The target is chromosome partitioning protein ParB from Burkholderiaceae, possibly a single domain of it.

Target sequence: MSTRYSRLIAPDREKFLDLLRREAQNRKKANPGQILSVYQNELAKSYSYSNWSMMHRHVSRMKQSQFDDFCSKVLANLRTNVANISLREQRPKVKCALFSPNIGYVAREFKDGDPQAIVLADATKIKAEMESNDVYYYNAGKVHMHKGYLKSGLFEIPLVAPRSEYLHWIEGFHQVNAAIELGMKVIPVGTSLALAQELKSLVGTANPTGSREQFDFSGCEATVM

Starting minibinder: MQEKLELLKEKLEELHAMDEVDEEDFKKVVKLFKEVEKVLKENPEFIKLERLFQKVKHRHFGR

Structure prediction before any mutation:
């Protein structure tokens, strides 16, 4: 098993794209018989892009914070695949991470240190709440990025706060759309522990215990409901 | 506090019209938004501005 990704730092987009180009080259060396662009396109498709050129453009144009997140998730996936090949005989779970705001705002319903919760949401119900929200928008490039994360077994949990008139959406439109487009029927959604029962009443799945086994929450400091 | 509410509106409308928003400029608006929210969270004009704030945030800084 190679650990060549354990020491790599790719803080800029050109170095990151060069890393992926070298990964495609290594795949070609391991399985000769196709030109390099085939392996590049296959790599791009594994992160839910139609081809290498589309991924290259999106990486070049995404905001720095989005690039940092994408780069970190791709590098973690590459390290995980190398380190955990023998563990793949178990049914893989989606590894979840709690949302961490990149601009310091969450919502007035959350205070520093408040306990967090994860509600296992019915995909149809959370989709309806999302699409009825007056700030909702669809971003195909970001949805494709999150499909890539999910196909690699990684999911950043949306964060919401139920209010009397609507579901206040802090983050996660792209994650929810990605999950739905990949056919997930249950979607983990985060909120504060104090709001968790209200969120569960609005969007909770009928079978939270059975659905929980699809996900790995070991990295989440939160109560799962 | 009405002065800060009007300043918040002007800043949010300015950012909403931009194709790209500087993160440091938006962080200043977040600070102003939180100041106004503490006092005027139930004010109908502020409630409308909260929705505009969310549109700017999701458009430019959503993950």
């Amino acid at each position: 098993m190679s650990t060549r990704y354990s020491r790599l730092i790719a803080p800029d987009r050109e170095k990151f794209l060069d890393l992926l180009r070298r990964e495609a080259q290594n795949r070609k060396k391991a399985n000769p018989g196709q030109i390099l662009s085939v392996y590049q396109n296959e790599l791009a498709k594994s992160y839910s892009y139609s081809n290498w050129s589309m991924m290259h453009r999106h990486v070049s144009r995404m905001k720095q914070s989005q690039f940092d997140d994408f780069c970190s998730k791709v590098l973690a996936n590459l390290r995980t695949n190398v380190a955990n090949i023998s563990l793949r005989e178990q049914r893989p779970k989606v590894k979840c991470a709690l949302f961490s705001p990149n601009i310091g705002y969450v919502a007035r319903e959350f205070k520093d240190g408040d306990p967090q919760a994860i509600v296992l949401a019915d995909a149809t119900k959370i989709k309806a709440e999302m699409e009825s929200n007056d700030v909702y928008y669809y971003n195909a490039g970001k949805v494709h990025m999150h499909k890539g994360y999910l196909k690699s077994g990684l999911f950043e949990i949306p964060l919401v706060a139920p209010r009397s008139e609507y579901l206040h959406w802090i983050e996660g439109f792209h994650q929810v759309n990605a999950a739905i487009e990949l056919g997930m029927k249950v979607i983990p959604v985060g909120t504060s522990l104090a709001l968790a029962q209200e969120l569960k009443s609005l969007v909770g799945t009928a079978n939270p215990t059975g659905s929980r086994e699809q996900f790995d929450f070991s990295g989440c400091e939160a109560t799962v409901m | 506090m009405q002065e800060k509410l009007e300043l918040l509106k002007e800043k949010l409308e300015e950012l909403h019209a931009m194709d790209e928003v500087d993160e440091e400029d938006f962080k200043k608006v977040v600070k102003l938004f939180k100041e106004v929210e503490k006092v005027l969270k139930e004010n109908p004009e502020f409630i409308k501005l909260e929705r505009l704030f969310q549109k700017v945030k999701h458009r430019h800084f959503g993950r």

All structures and binding effects described here are computed, and none is measured.

The first variant is p.Arg59Pro, and relative to the starting design it is predicted to bind far worse. Binder Arg59 sits in helix 3 and only grazes target Tyr137, so there is little direct contact to lose, yet with proline the binder has no reliable placement on the target. Proline lacks a backbone NH and tends to kink helices, so the likely cause is a distorted helix 3. The starting sequence remains the working design.

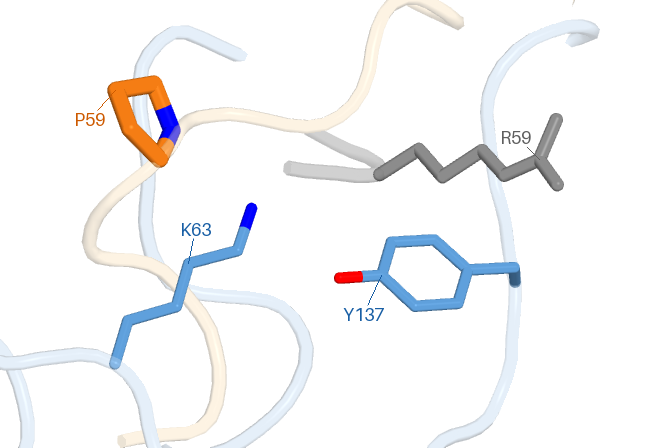
p.Arg59Pro, overlaid on the earlier pose, with the old side chain in gray, the new one in orange, and target Lys63 and Tyr137 in blue. Throughout, dashed lines are the polar contacts of just the one model drawn; the text goes by what most predictions agree on, which may be fewer bonds.

When p.Lys57Met is modeled, the stability of the complex is essentially unaffected. Binder Lys57, in helix 3, lies against target Ile103 and Tyr105 and hydrogen bonds to the backbone of target Ile170. Methionine keeps the packing and drops that bond, while binder Gln54 gains hydrogen bonds to target His168 and the Trp169 backbone. Gains and losses may simply cancel, and the edit is not kept.

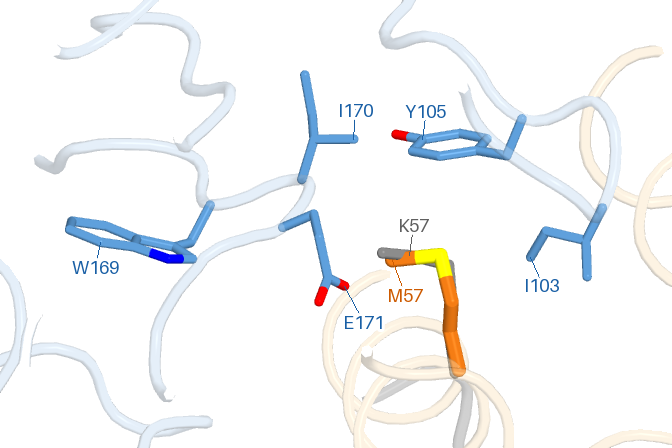
p.Lys57Met among target Ile103, Tyr105, Trp169, Ile170 and Glu171.

The combination of p.Glu37Asp, p.Arg59Ile and p.Arg63Leu is expected to be a major setback, and it is dropped. In the working design, Glu37 of helix 2 forms a salt bridge with target Arg108. The binder's terminal Arg63 pairs with target Glu156, rests on Phe99 and hydrogen bonds to the Ser100 backbone. Aspartate has a shorter reach and leucine has no charge, so either salt bridge could suffer. With no trustworthy bound structure and the edits made together, the blame cannot be assigned.

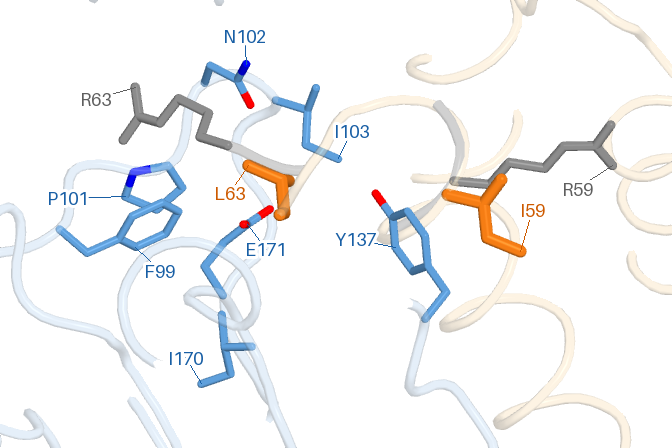
p.Arg63Leu and p.Arg59Ile, overlaid on the earlier pose, near target Phe99, Asn102, Tyr137 and Glu171.

The expected effect of p.His58Asn on affinity is detrimental. From helix 3, binder His58 nestles against target Val135, Tyr137, Trp169 and Phe173 and hydrogen bonds to the Trp169 backbone. Asparagine holds on to Tyr137 alone. A small amide apparently cannot fill this largely aromatic site the way a flat ring does, so His58 stays.

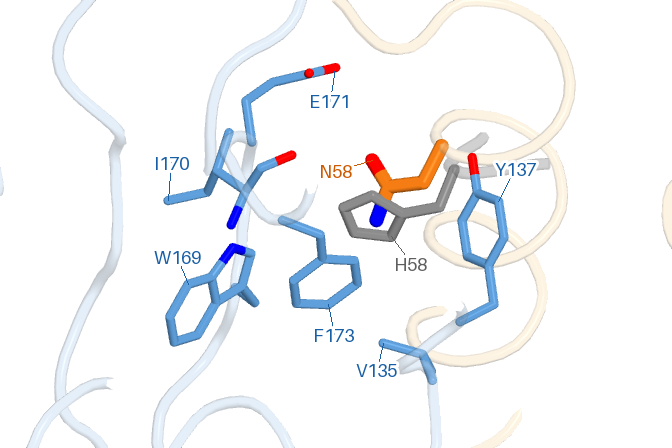
p.His58Asn with target Val135, Tyr137, Trp169 and Phe173.

p.Gly62Arg is predicted to render the binder much less potent at binding the target. Gly62 lies in the binder's C-terminal loop, where its backbone hydrogen bonds to target Lys142. The arginine variant yields no dependable complex to inspect. A long, positive side chain may be too bulky here or unwelcome beside that lysine, and the working design keeps its glycine.

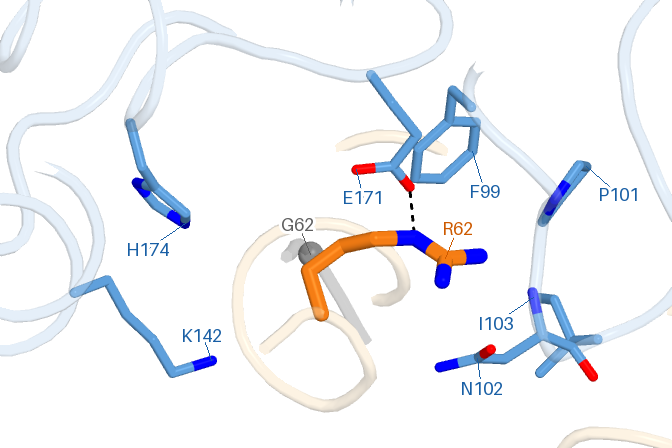
p.Gly62Arg with target Phe99, Lys142, Glu171 and His174.

Versus the working design, p.Glu23Arg with p.Arg51Lys is predicted to bind about equally well. In helix 2, binder Glu23 hardly reaches target Asn102, whereas arginine lies against it and bonds to its backbone. In helix 3, lysine preserves the salt bridge that binder Arg51 makes with target Asp134, which suggests that either positive side chain can serve. The added contact brings no clear net benefit, and neither edit is carried forward.

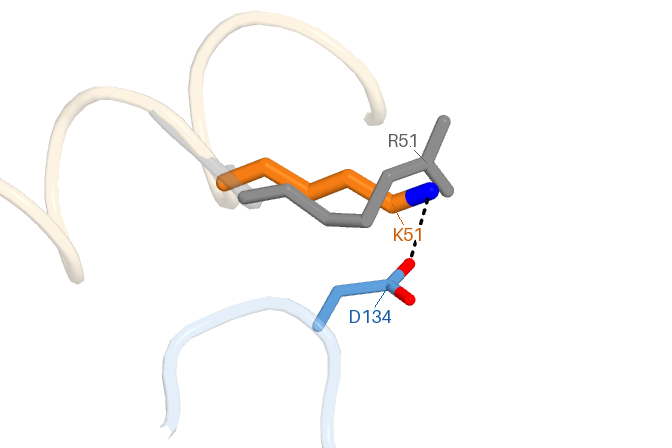
p.Arg51Lys beside target Asp134.

Relative to the working design, p.His58Tyr is predicted to bind worse. The tyrosine still touches target Tyr137 and Phe173, and it finds hydrogen bonds to the backbone of target Ile170 and Glu171. However, it gives up target Val135 and Trp169, including the bond to the Trp169 backbone. Asparagine loses those same partners, so the particular fit of histidine seems to matter more than aromatic character alone. His58 is retained.

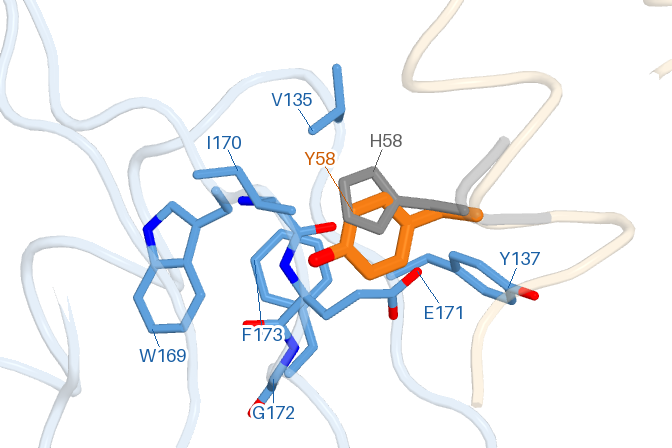
p.His58Tyr among target Val135, Tyr137, Trp169, Ile170, Glu171 and Phe173.

When p.Gly62Asn and p.Arg63Phe are modeled together, the complex is destabilized. In the binder's tail, Asn62 makes only glancing contacts, and the backbone bond to target Lys142 is gone. Binder Phe63 settles against target Phe99, Asn102, Ile103 and Glu171 but cannot reproduce arginine's salt bridge to Glu156 or its bond to Ser100. Binder Phe61 also leaves target Ile103. The new packing seems a poor trade for the polar network, though neither edit is isolated, and both are discarded.

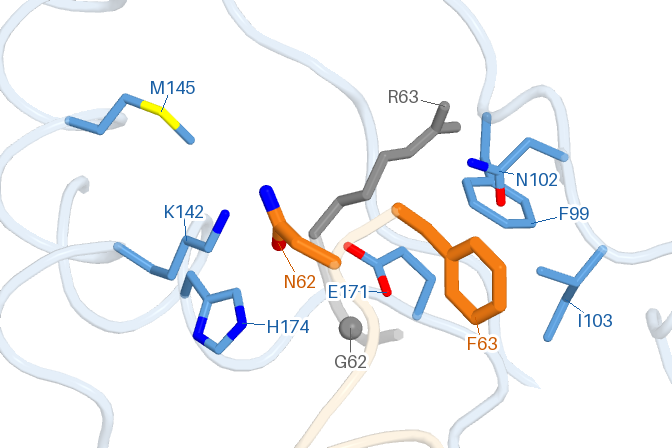
p.Gly62Asn and p.Arg63Phe with target Phe99, Asn102, Ile103, Lys142 and Glu171.

p.Arg59Val is expected to be a wash. Like the arginine it replaces in helix 3, valine only brushes target Tyr137. This position evidently needs neither length nor positive charge, which supports the idea that proline's problem lies in the backbone. The working design is unchanged.

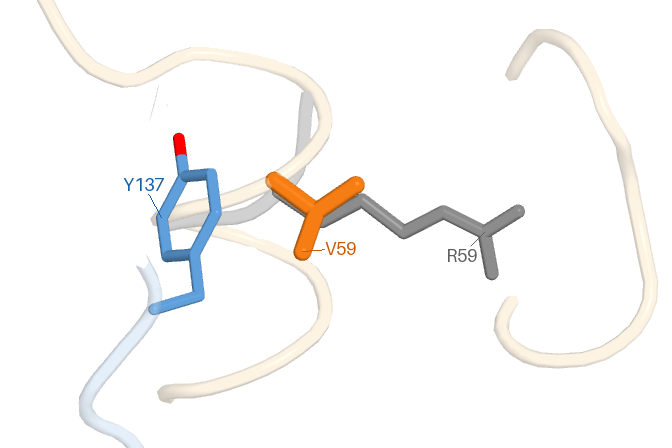
p.Arg59Val next to target Tyr137.

For p.Lys41His, p.Phe53His and p.Gly62Ser together, the expected effect on affinity is beneficial. Binder His41, in the loop after helix 2, leans on target Arg108 just as lysine does. Binder His53, in helix 3, loses phenylalanine's packing against target Tyr105 and has no consistent partner in this model. Binder Ser62 keeps the backbone bond to target Lys142 and adds hydrogen bonds to target Tyr137 and His174. Its small hydroxyl is an appealing explanation, but less positive charge beside target Arg108 could also help, and no variant separates these effects. All three edits enter the working design.

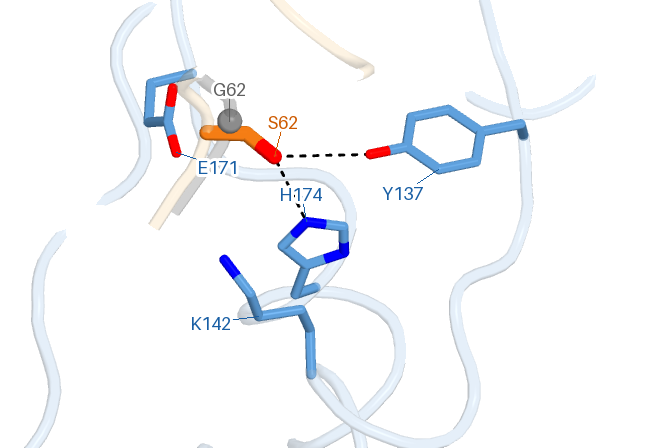
p.Gly62Ser with target Tyr137, Lys142, Glu171 and His174.

p.His58Gln is predicted to make the binder less potent at binding the target. Glutamine touches target Phe173 and bonds to the Ile170 backbone, but it loses the packing against target Tyr137 and Trp169 and the bond to the Trp169 backbone. Asparagine, tyrosine and glutamine all forfeit Trp169, making that contact a plausible reason why histidine is preferred. The edit is rejected.

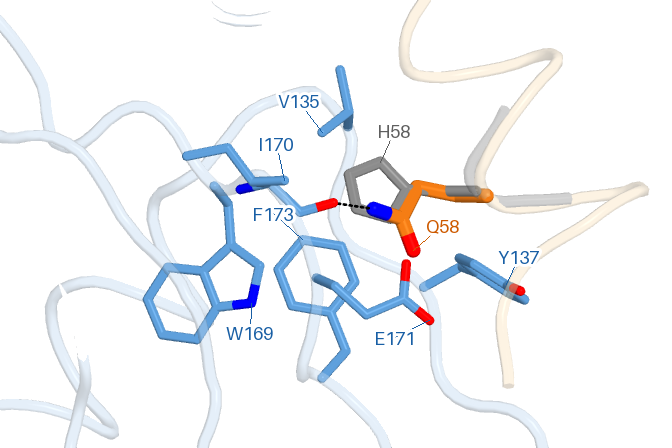
p.His58Gln among target Tyr137, Trp169, Ile170 and Phe173.

Versus the working design, p.Gln54Met with p.Lys57Tyr is computed to bind better. Both sit in helix 3. Binder Met54 gives up glutamine's hydrogen bond to the target Trp169 backbone, but keeps target Val135 and His168 and extends its packing to Tyr105 and Ile170. A flexible, nonpolar side chain should suit that mostly hydrophobic patch. Binder Tyr57 exchanges lysine's bond to the target Ile170 backbone for one to Glu171, and lies against target Gly104 and Glu171. Better burial may explain the gain, but the credit belongs to the pair, and both are carried forward.

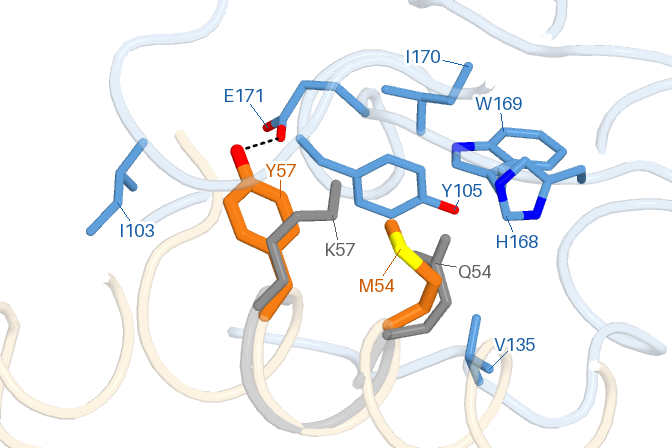
p.Gln54Met and p.Lys57Tyr with target Tyr105, Val135, His168, Ile170 and Glu171.

Relative to this working design, p.Phe26Met with p.Glu37Val is expected to bind worse. In helix 2, binder Met26 still covers target Ile103, but Val37 loses the salt bridge to target Arg108 and touches Val106 instead. Binder Phe33, Glu50 and His53, which all contact target Tyr105 in the current working design, lose hold of it. The missing charge pair and the looser grip on Tyr105 are reasonable suspects, although removing the ring at binder position 26 may contribute. Neither edit is kept.

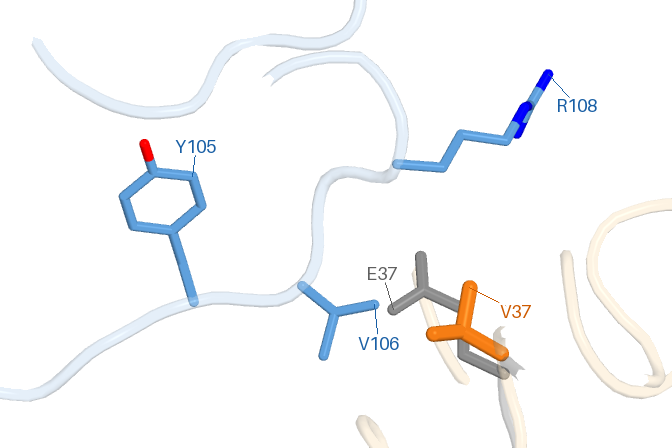
p.Glu37Val near target Tyr105, Val106 and Arg108.

When p.Ser62Asn is modeled, the complex is strongly destabilized. The contacts do not readily explain so large a drop. Asparagine preserves the tail's hydrogen bonds to target Lys142 and His174 and adds packing against Glu171 and His174. Farther away, binder Glu50 loses its bond to target Tyr105, while binder Lys34 gains one to the target Val106 backbone. Taken with the earlier arginine and asparagine variants, this suggests that position 62 comfortably fits only a small residue. Ser62 stays.

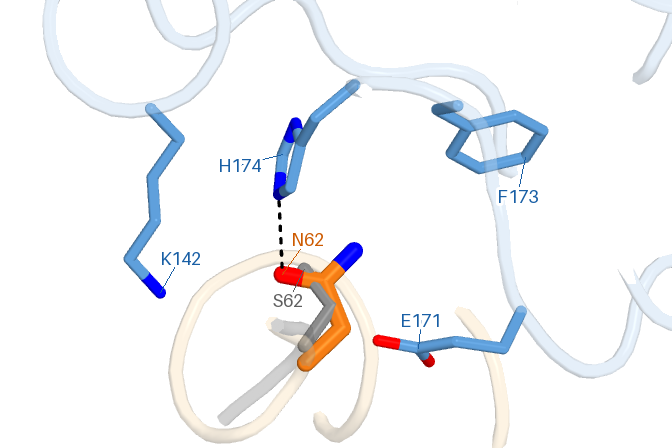
p.Ser62Asn with target Lys142, Glu171, Phe173 and His174.

p.Lys34Met is predicted to be an improvement. In the working design, Lys34 of helix 2 rests against target Tyr105 with no salt bridge to the target. Methionine has a similar reach without the charge, and it covers both Tyr105 and Val106. Binder Val30 now joins in against target Tyr105, binder Tyr57 bonds to target Asn102, and binder Glu50 switches its hydrogen bond from target Tyr105 to Tyr166. As the only edit, methionine can take the credit, presumably because this surface prefers a nonpolar neighbor. It joins the working design.

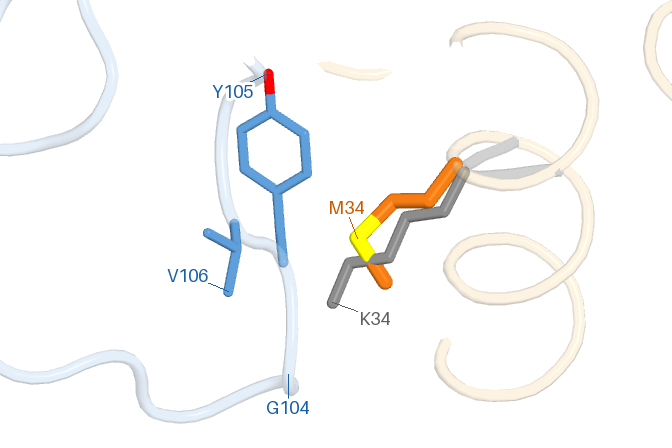
p.Lys34Met, with the old binder overlaid on the new pose, beside target Gly104, Tyr105 and Val106.

For p.Phe33Trp, p.Met54Gln and p.Phe61Asn together, the expected effect on affinity is severely detrimental. No convincing bound arrangement emerges, so only the old contacts offer clues. Binder Phe33 in helix 2 and Met54 in helix 3 both press on target Tyr105, while binder Phe61, at the end of helix 3, covers target Ile103. Enlarging the first and making the others polar could disrupt much of the hydrophobic contact, but their individual costs are unknown. The variant is set aside.

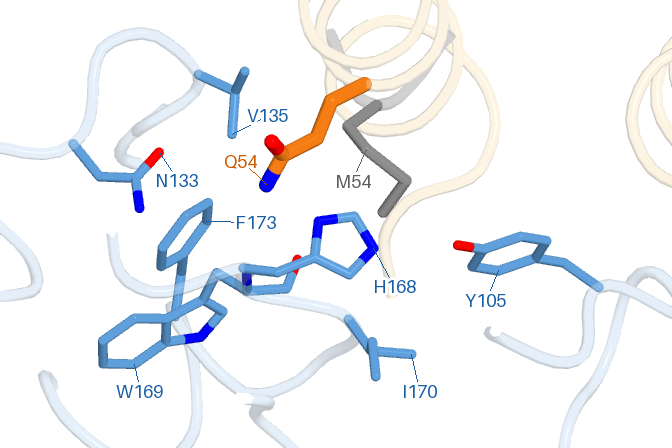
p.Met54Gln, overlaid on the earlier pose, among target Tyr105, Val135, His168 and Ile170.

Combining p.Lys27Gln, p.Phe33Leu and p.Lys55Arg is predicted to leave the binder far less potent at binding the target. In helix 2, Gln27 only skims target Ile103, where lysine packs against it, and Leu33 touches target Val106 in place of Tyr105. Binder Met34 loses both Tyr105 and Val106. In helix 3, Arg55 keeps target Val135 and gains a salt bridge to Asp134, but the variant loses out regardless. Disturbed helix 2 packing is a plausible cause, though it cannot be pinned on one edit, and none is adopted.

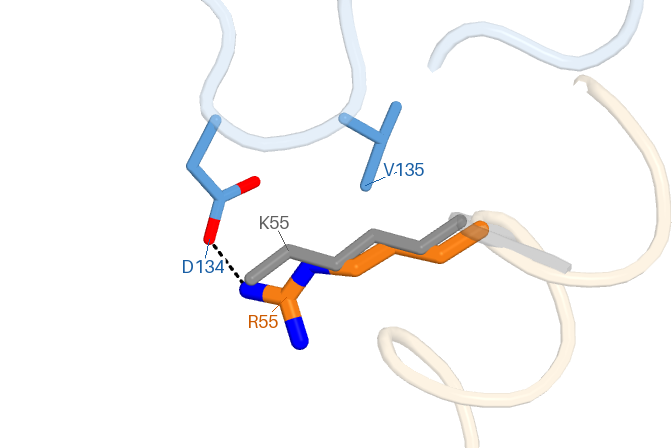
p.Lys55Arg beside target Asp134 and Val135.

The best design overall carries p.Lys34Met, p.Lys41His, p.Phe53His, p.Gln54Met, p.Lys57Tyr and p.Gly62Ser. It is predicted to bind far better than the starting minibinder, and its interface is modeled with confidence.

Final sequence: MQEKLELLKEKLEELHAMDEVDEEDFKKVVKLFMEVEKVLHENPEFIKLERLHMKVYHRHFSR

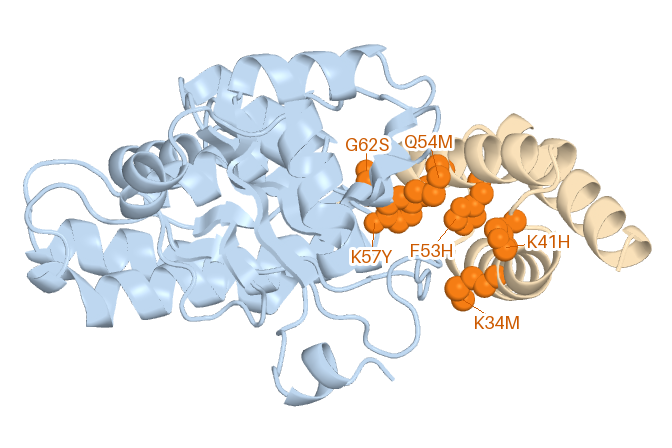
The whole final complex, with the target in pale blue, the binder in pale orange, and side chains that differ from the start as orange spheres.

For this target, the predictions favor nonpolar cover over its Ile103, Tyr105 and Val106, supplied by binder Phe26, Val30, Phe33, Met34 and Phe61. Of these, methionine at 34 has the most direct support. In helix 3, they favor Met54 and Tyr57 as a pair, one spanning target Tyr105, Val135 and Ile170 and the other bonding to target Glu171 and Asn102. They also favor histidine at binder position 58, against target Trp169 and Phe173, over every replacement tried.

Around that core, the favored design keeps complementary charges: binder Glu37 and Glu50 at target Arg108, Glu50 also at target Arg163, a positive residue at 51 for target Asp134, and binder Arg63 at target Glu156. Binder position 62 does best when small, with serine adopted alongside His41 and His53. The predictions argue against proline at the otherwise tolerant position 59, against asparagine or arginine at 62, and against combinations that strip the salt bridges or pull helix 2 off target Tyr105, even when new contacts appear elsewhere.